# A nanobody against a DUF3530 domain-containing protein

The target was a DUF3530 domain-containing protein from Gammaproteobacteria.

Target sequence: MRKQIVGCLLSVSILMGHEVLASDLEKEKRWADQVVDALMDGEEHYLNDGKSDFLSLVTENAEGDTPYGAVVMHGSGVHPNWSTIVQPLRVGLTEQGWHTISIQMPVLANDATHDEYTEVFPEVPARIDAAIKYLKEEMDVKRVVLIAHSLGSSMTAYHLSLNKPEVDGFVAIGMGGGGSAPERNTLEHLKKIDMPMLDLFGSDDLESVTKSSLARKESQSHNAAYEQVVEEGADHFFDGEEDALLNHVTNWLTKQKTSWQ

Starting nanobody, numbered sequentially rather than by an antibody scheme: EVQLLESGGGEVQPGGSLRLSCAASGFISKIDQLSWYRQAPGKQREWVSVILPNGETFYAESVKGRFTISRDNAKNTLYLQMSSLRAEDTAVYYCARDRLYSDEGQLPSWGQGTLVTVKP

Modelled complex:
């Protein structure tokens, strides 16, 4: 839907409820307040996607300046300090020579279906780009890797395929095969992604992840810098496997650093 | 399939307390979140609280500090402890199971609701 109320200004939008985004900004605010109040590592920074402010958590490399930065993106329905996948990586990578910025991906109400999430995909590119810009302009990062979990990895693949932002690598964790809607067709998006990629998942992951693994690999058959890694015994969240998660990501990132000089 | 059954509603005086329960029959997985919603007469259903699989809890501003969501995994039961109740808390309260990472096409599960009435 074109925001008709296009050119809708604050005063005009009050009329028809119609600065309406697909995403649930009230849910984002509720989580942001609690996440920030409990934050132990890094600092809150609100970024803007052209329509609204959204939470990011910026965590500096433990040893100071570095040319390496990672954007960390959560899966459906959660927040930038999620205790599995996201928090271990956004904090753990800062002990490995990386700045990190974990961002709030667009979310829907708790009762939304997975199919309804298709409607927030158009909101994703501006958020990822704002995070890339922050890393490059405010933190002097020269090499950017996008690290995304679950639905967040499908959203990231959509952006990478469609817009080709200037980034240096992509780590997908718990990525599924996607759906038939053009935005959700992750396998088709993967065919258009040429940067180095890690496709990481657990042997006990969701069926949509484990059963699509061969198709995802085939969609990347053109990319010599694609690597698919399965952690035996890990589930969709790498619960209890946080060390293995960090090690796989760190090992892959080290390979990329070597290739960058 | 999960079935959800709320209980614990009733009439209460302003300032009073109630504890709602939501018993689940069936499996609740690590990818499910559990929520409370409410619907007052003549109004749309509104979100009240959620407990995420990792144990984090979140609340609507209107109930923050007065309501507490919790879960007993051994009993497969969700709770909402309500205190300092006000007339505007009068509503049918529903629990829901939602999936954070589900295959396409799966719908959330809802309970049938329990009525809370705070007397004027």

Every structure, and every verdict on whether a swap strengthened, weakened or maintained binding, came from computation rather than measurement.

## CDR2 and its neighbouring loops

Round 1 made the swap F58Y in CDR2, where Phe58 rested against the target's helical residues Arg30, Trp31 and Gln34. The variant was predicted to bind more weakly than the start. It could not be placed reliably on the target, perhaps because the added hydroxyl was hard to accommodate.

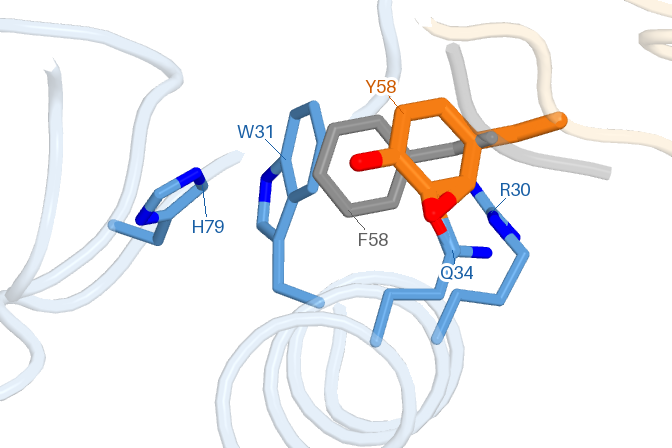
F58Y beside target Arg30, Trp31, Gln34 and His79, with the old side chain gray, the new one orange and target residues blue. Dashes in these pictures mark polar contacts in a single prediction; a bond that most other predictions lack is treated as absent in the text.

Round 2 combined P53V + E104D + G105D. Pro53 touched target Trp82, while in CDR3 Glu104 sat near the like-charged target Asp115, which Gly105 only grazed. The modelled interface deteriorated, leaving no dependable structure from which to assign blame.

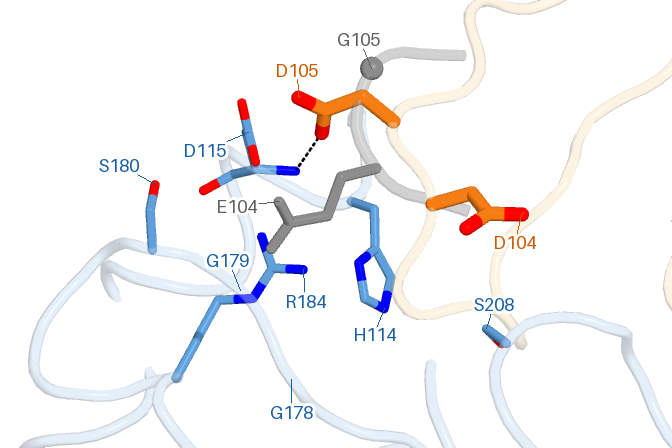
E104D and G105D near target His114, Asp115, Arg184 and Ser208.

In round 3, E56R + Y59R + E104S replaced Glu56, which hydrogen-bonded to target His79, Tyr59, which brushed target Arg30, and again Glu104. This design was expected to be a weaker binder, and its position on the target was uncertain. Disturbing the His79 bond may have mattered, but that swap was not tested alone.

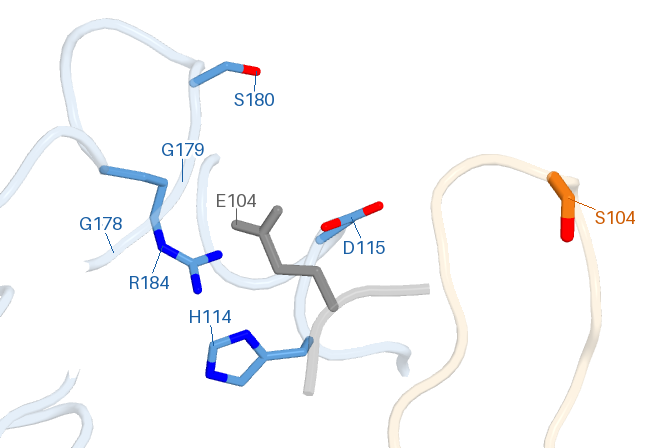
E104S, laid onto the earlier design's pose, near target His114, Asp115 and Arg184.

Round 4 tried L52I at a CDR2 leucine lying against target Trp31 and Trp82. Predicted binding weakened, and no convincing complex emerged. Isoleucine is similarly hydrophobic but branches closer to the backbone, so shape probably mattered beside these rings.

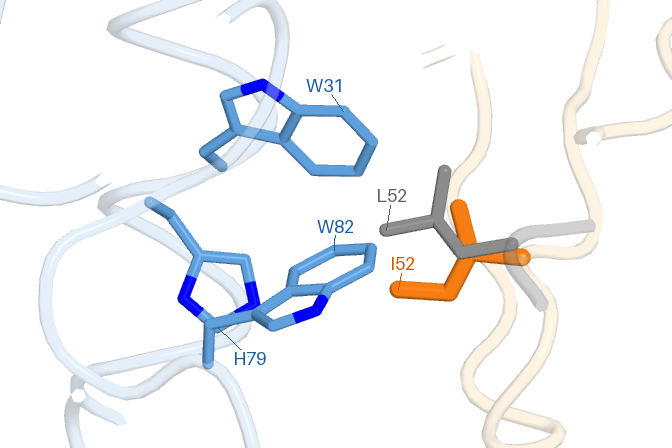
L52I beside target Trp31, His79 and Trp82.

Round 5 introduced I31F + P53M + Y101Q. Ile31 in CDR1 contacted target Leu206 and Phe237, Pro53 met target Trp82, and Tyr101 in CDR3 lay against target Ser76 and His236. The variant was predicted to bind more weakly, so the start remained the current lead. No reliable model was available to separate the effects.

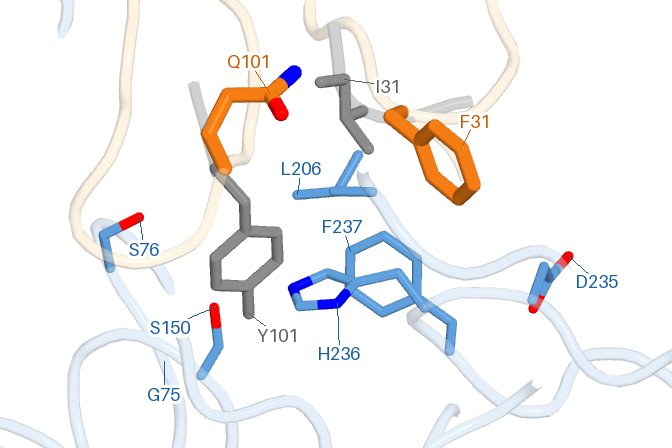
Y101Q and I31F among target Ser76, Leu206, His236 and Phe237.

## CDR3, the target helix and CDR1

Round 6 altered CDR3 with D98N + G105D + Q106V. The old residues made only glancing contact: Asp98 with target Asn110 and Asp111, Gly105 with target Asp115, and Gln106 with target Thr113. The modelled interface improved greatly, and this became the current lead.

Asp105 hydrogen-bonded to target Thr113 and pressed against it and Asp115, despite the latter's like charge. Asn98 and Val106 stayed marginal, while binder Gln33 gained a hydrogen bond to the target's Asn110 backbone. Both the added bonds and the removal of a negative charge near Asp111 could have helped, but no single swap could be credited.

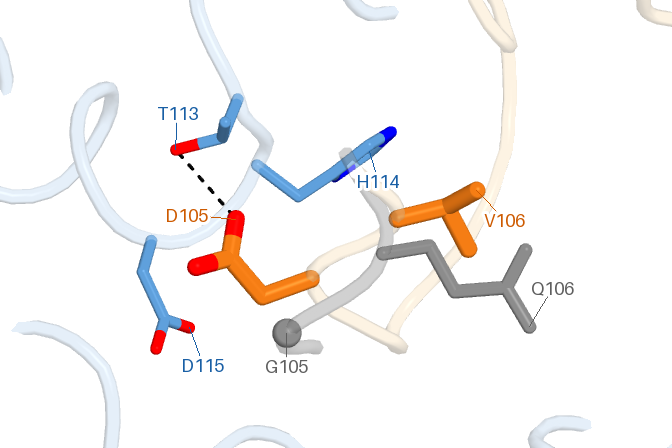
G105D and Q106V beside target Thr113, His114 and Asp115.

Round 7 applied F58I to the new lead, in which Phe58 contacted target Trp31 and Gln34. The result was expected to be a weaker binder and was set aside. Ile58 touched target Arg30 and Trp31, and several CDR3 contacts rearranged. Branching near the backbone may have fitted poorly against the helix.

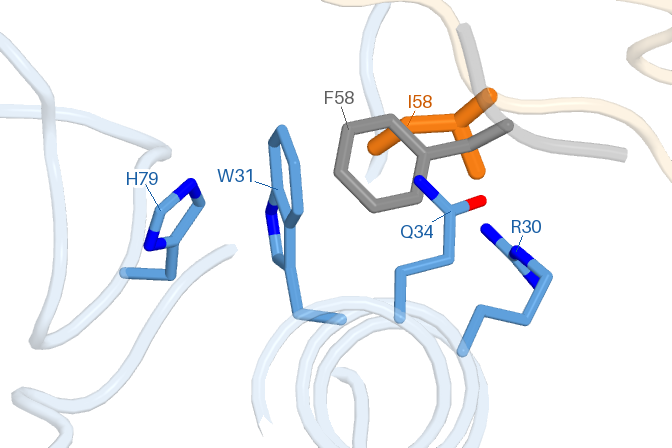
F58I beside target Arg30, Trp31, Gln34 and His79.

In round 8, I31Y enlarged the CDR1 residue resting on target Leu206 and Phe237. This variant was predicted to bind far more tightly and took over as the current lead. Tyr31 kept both partners, reached target His236 and hydrogen-bonded to its backbone. Binder Lys30, Pro53 and Tyr101 also gained contacts. A ring bearing a hydroxyl probably suited this mix of hydrophobic surface and exposed backbone.

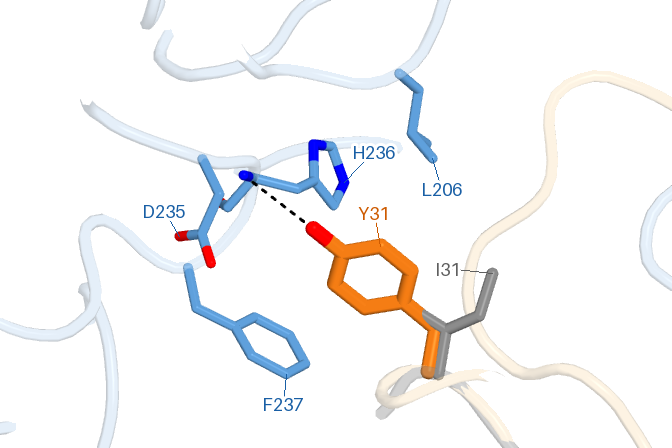
I31Y among target Leu206, Asp235, His236 and Phe237.

Round 9 tested F58L + D105T + P108N. Phe58 lay against target Trp31 and Gln34, Asp105 hydrogen-bonded to target Thr113 and the backbone of His114 and Asp115, and Pro108 leaned on target Asp111. Predicted binding was about the same, and the lead stood.

Leu58 met target Arg30 and Trp31, Thr105 had no lasting contact, and Asn108 kept touching Asp111 while adding a bond to its backbone. Gains and losses may have cancelled.

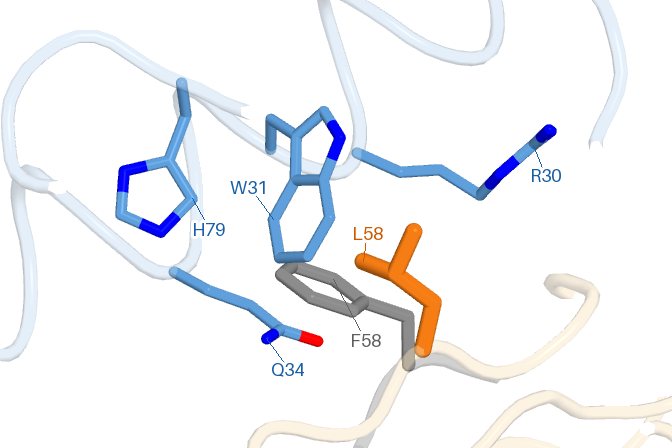
F58L beside target Arg30, Trp31, Gln34 and His79.

Round 10 made V106I, where the valine scarcely reached target Thr113. The modelled interface was essentially unchanged, so valine stayed. Isoleucine was just as peripheral, which likely explained its lack of effect.

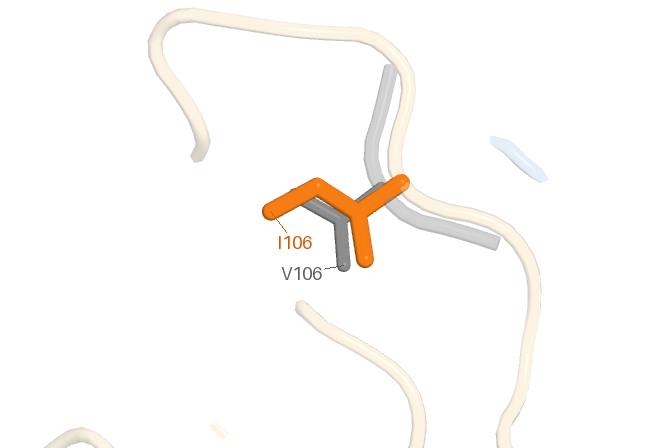
V106I, with no target residue close enough to be drawn.

## CDR3 along target Asn110 to Asp115

Round 11 combined V50N + N98Y + L100Q. Val50 touched target Trp31, and Leu100 skimmed target Ser76, Gly77, Val78 and His114. Asn98 by now hydrogen-bonded to the target backbone at Asn110 and Ala112 and contacted Asp111. The variant was expected to be a much weaker binder. It had no trustworthy bound arrangement, so crowding by the tyrosine and the loss of hydrophobic side chains remained only possible causes.

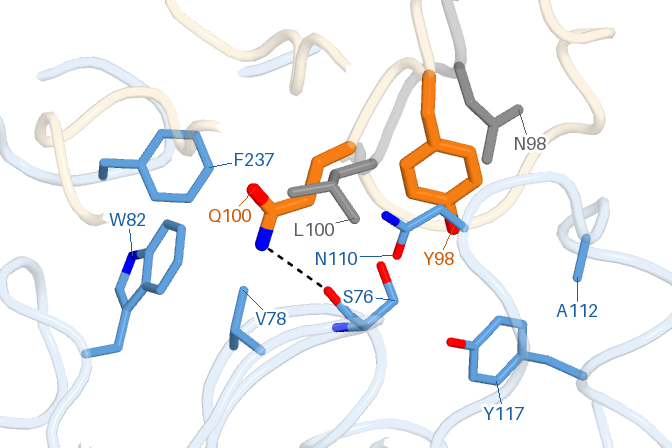
N98Y and L100Q near target Ser76, Val78, Asn110, Ala112 and Tyr117.

In round 12, D105N replaced the aspartate that bonded to target Thr113 and the His114 and Asp115 backbone, close to the negative charge of Asp115. The design was predicted to bind more tightly and became the current lead. Asn105 preserved those hydrogen bonds, and binder Leu100 settled against target Ser76, Thr113 and Tyr117, although some packing elsewhere was lost. The neutral amide probably relieved repulsion while keeping a useful shape.

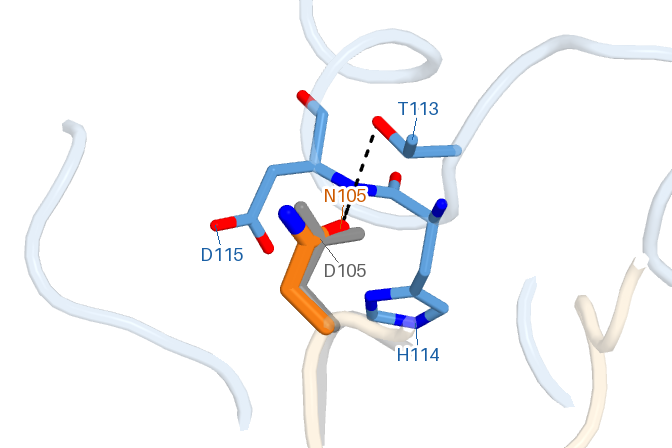
D105N beside target Thr113, His114 and Asp115.

Round 13 tried N98K at the asparagine that held the target's Asn110 and Ala112 backbone and touched Asp111. The modelled interface deteriorated. Lys98 kept these contacts but formed no salt bridge with Asp111. Binder Leu100 lost target Thr113 and Tyr117, and Tyr101 lost its bond to target Ser76, suggesting that the longer chain unsettled the loop.

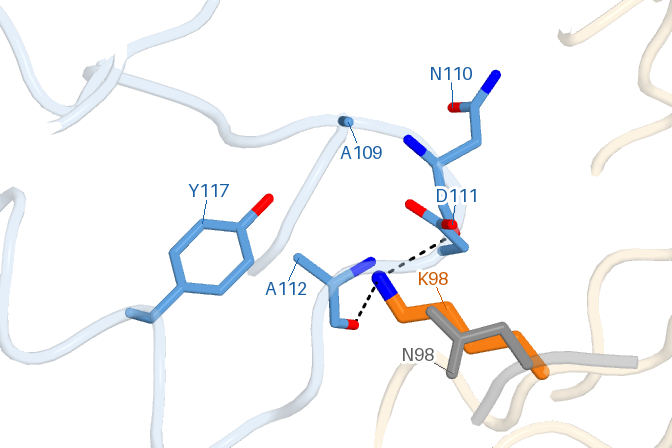
N98K among target Asn110, Asp111, Ala112 and Tyr117.

Round 14 made P108T, replacing the proline that rested on target Asp111. Weaker binding was predicted. Thr108 only grazed target Asn110 and Asp111. In CDR1, Lys30 switched its salt bridge from target Asp235 to Asp239, and Tyr31 traded its bond to target His236 for one to Asp235. Proline's rigidity may have helped keep the binder seated.

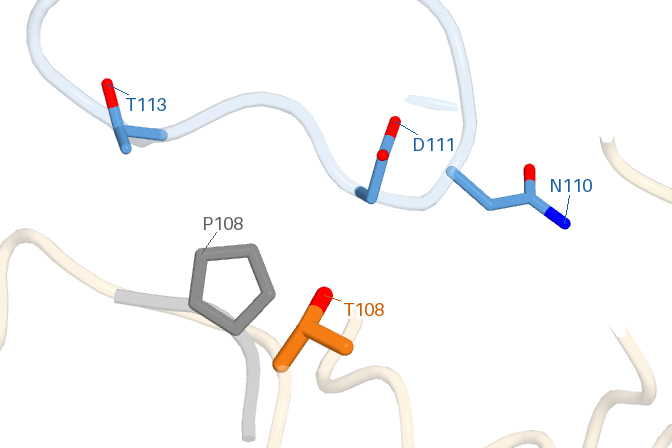
P108T near target Asn110, Asp111 and Thr113.

## The surfaces around target Phe237 and Trp31

Round 15 introduced Y101K. Tyr101 lay against target Ser76, His236 and Phe237 and hydrogen-bonded to the Ser76 backbone. The variant was expected to be a weaker binder. Lys101 retained the bond and the contacts with His236 and Phe237, but no longer packed against Ser76, and binder Pro108 lost target Asp111. A flexible, charged chain probably filled this site less well than a ring.

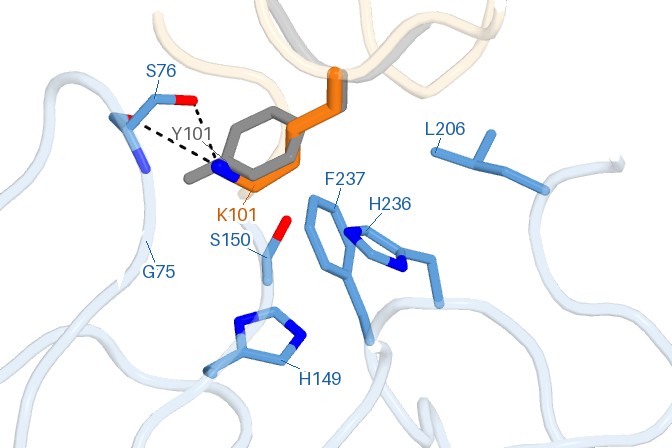
Y101K among target Ser76, Ser150, His236 and Phe237.

Round 16 joined V50R + Y101L + V106K. Tyr101 had the contacts just described, while Val50 lightly touched target Trp31 and Asn110, and Val106 brushed target Thr113. The modelled interface deteriorated sharply. With no credible placement of the binder, losing the ring could not be distinguished from adding bulky, positive side chains.

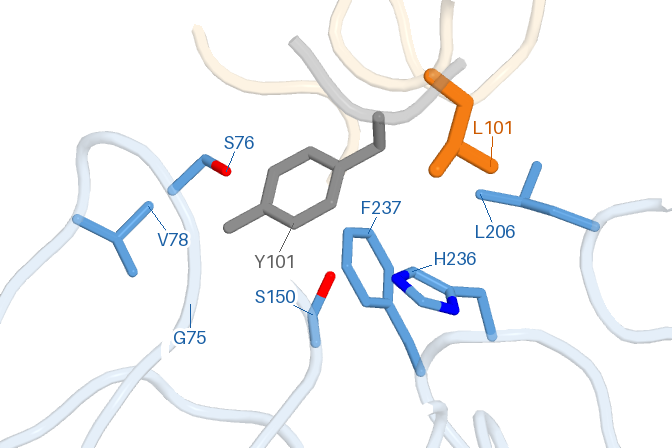
Y101L, laid onto the earlier design's pose, near target Ser76, His236 and Phe237.

Round 17 tested F58L alone, with Phe58 contacting target Trp31, Gln34 and His79. Predicted binding held roughly steady, and the lead was retained. Leu58 met target Arg30 and Trp31, while binder Glu56 gained contact with target Trp82. Isoleucine had found the same partners in round 7, so leucine's better showing may have reflected its different branching.

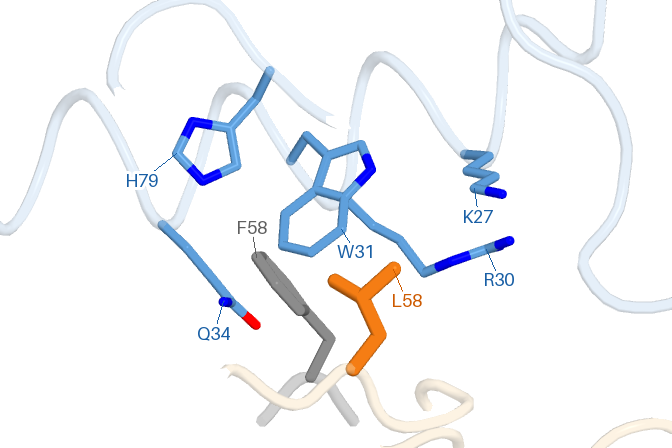
F58L near target Lys27, Arg30, Trp31, Gln34 and His79.

## The whole interface

The best design was the lead from round 12, which carried I31Y + D98N + G105N + Q106V and was predicted to bind far more tightly than the start.

Its sequence: EVQLLESGGGEVQPGGSLRLSCAASGFISKYDQLSWYRQAPGKQREWVSVILPNGETFYAESVKGRFTISRDNAKNTLYLQMSSLRAEDTAVYYCARNRLYSDENVLPSWGQGTLVTVKP

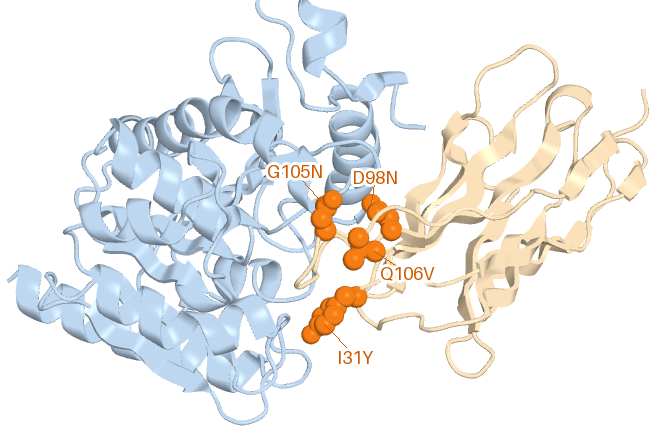
The whole final complex, with the target pale blue, the binder pale orange and side chains that differ from the start as orange spheres.

The predictions favored tyrosines at binder positions 31 and 101, combining packing against target His236 and Phe237 with hydrogen bonds to the target backbone. Along the acidic stretch from target Asn110 to Asp115, they favored compact, neutral asparagines at binder positions 98 and 105, with proline at 108. Against target Trp31, they preferred leucine at binder position 52 and phenylalanine or leucine at 58. Binder Lys30, Asn54, Glu56 and Asp103 supplied further polar contacts, though none was tested alone, and position 106 accepted valine or isoleucine.

The swaps to avoid, by these predictions, were isoleucine at 52 or 58, tyrosine at 58, lysine at 98 or 101, and threonine at 108. Beside the target's aspartates, neutral hydrogen bonding fared better than either a negative charge at 105 or a positive one at 98.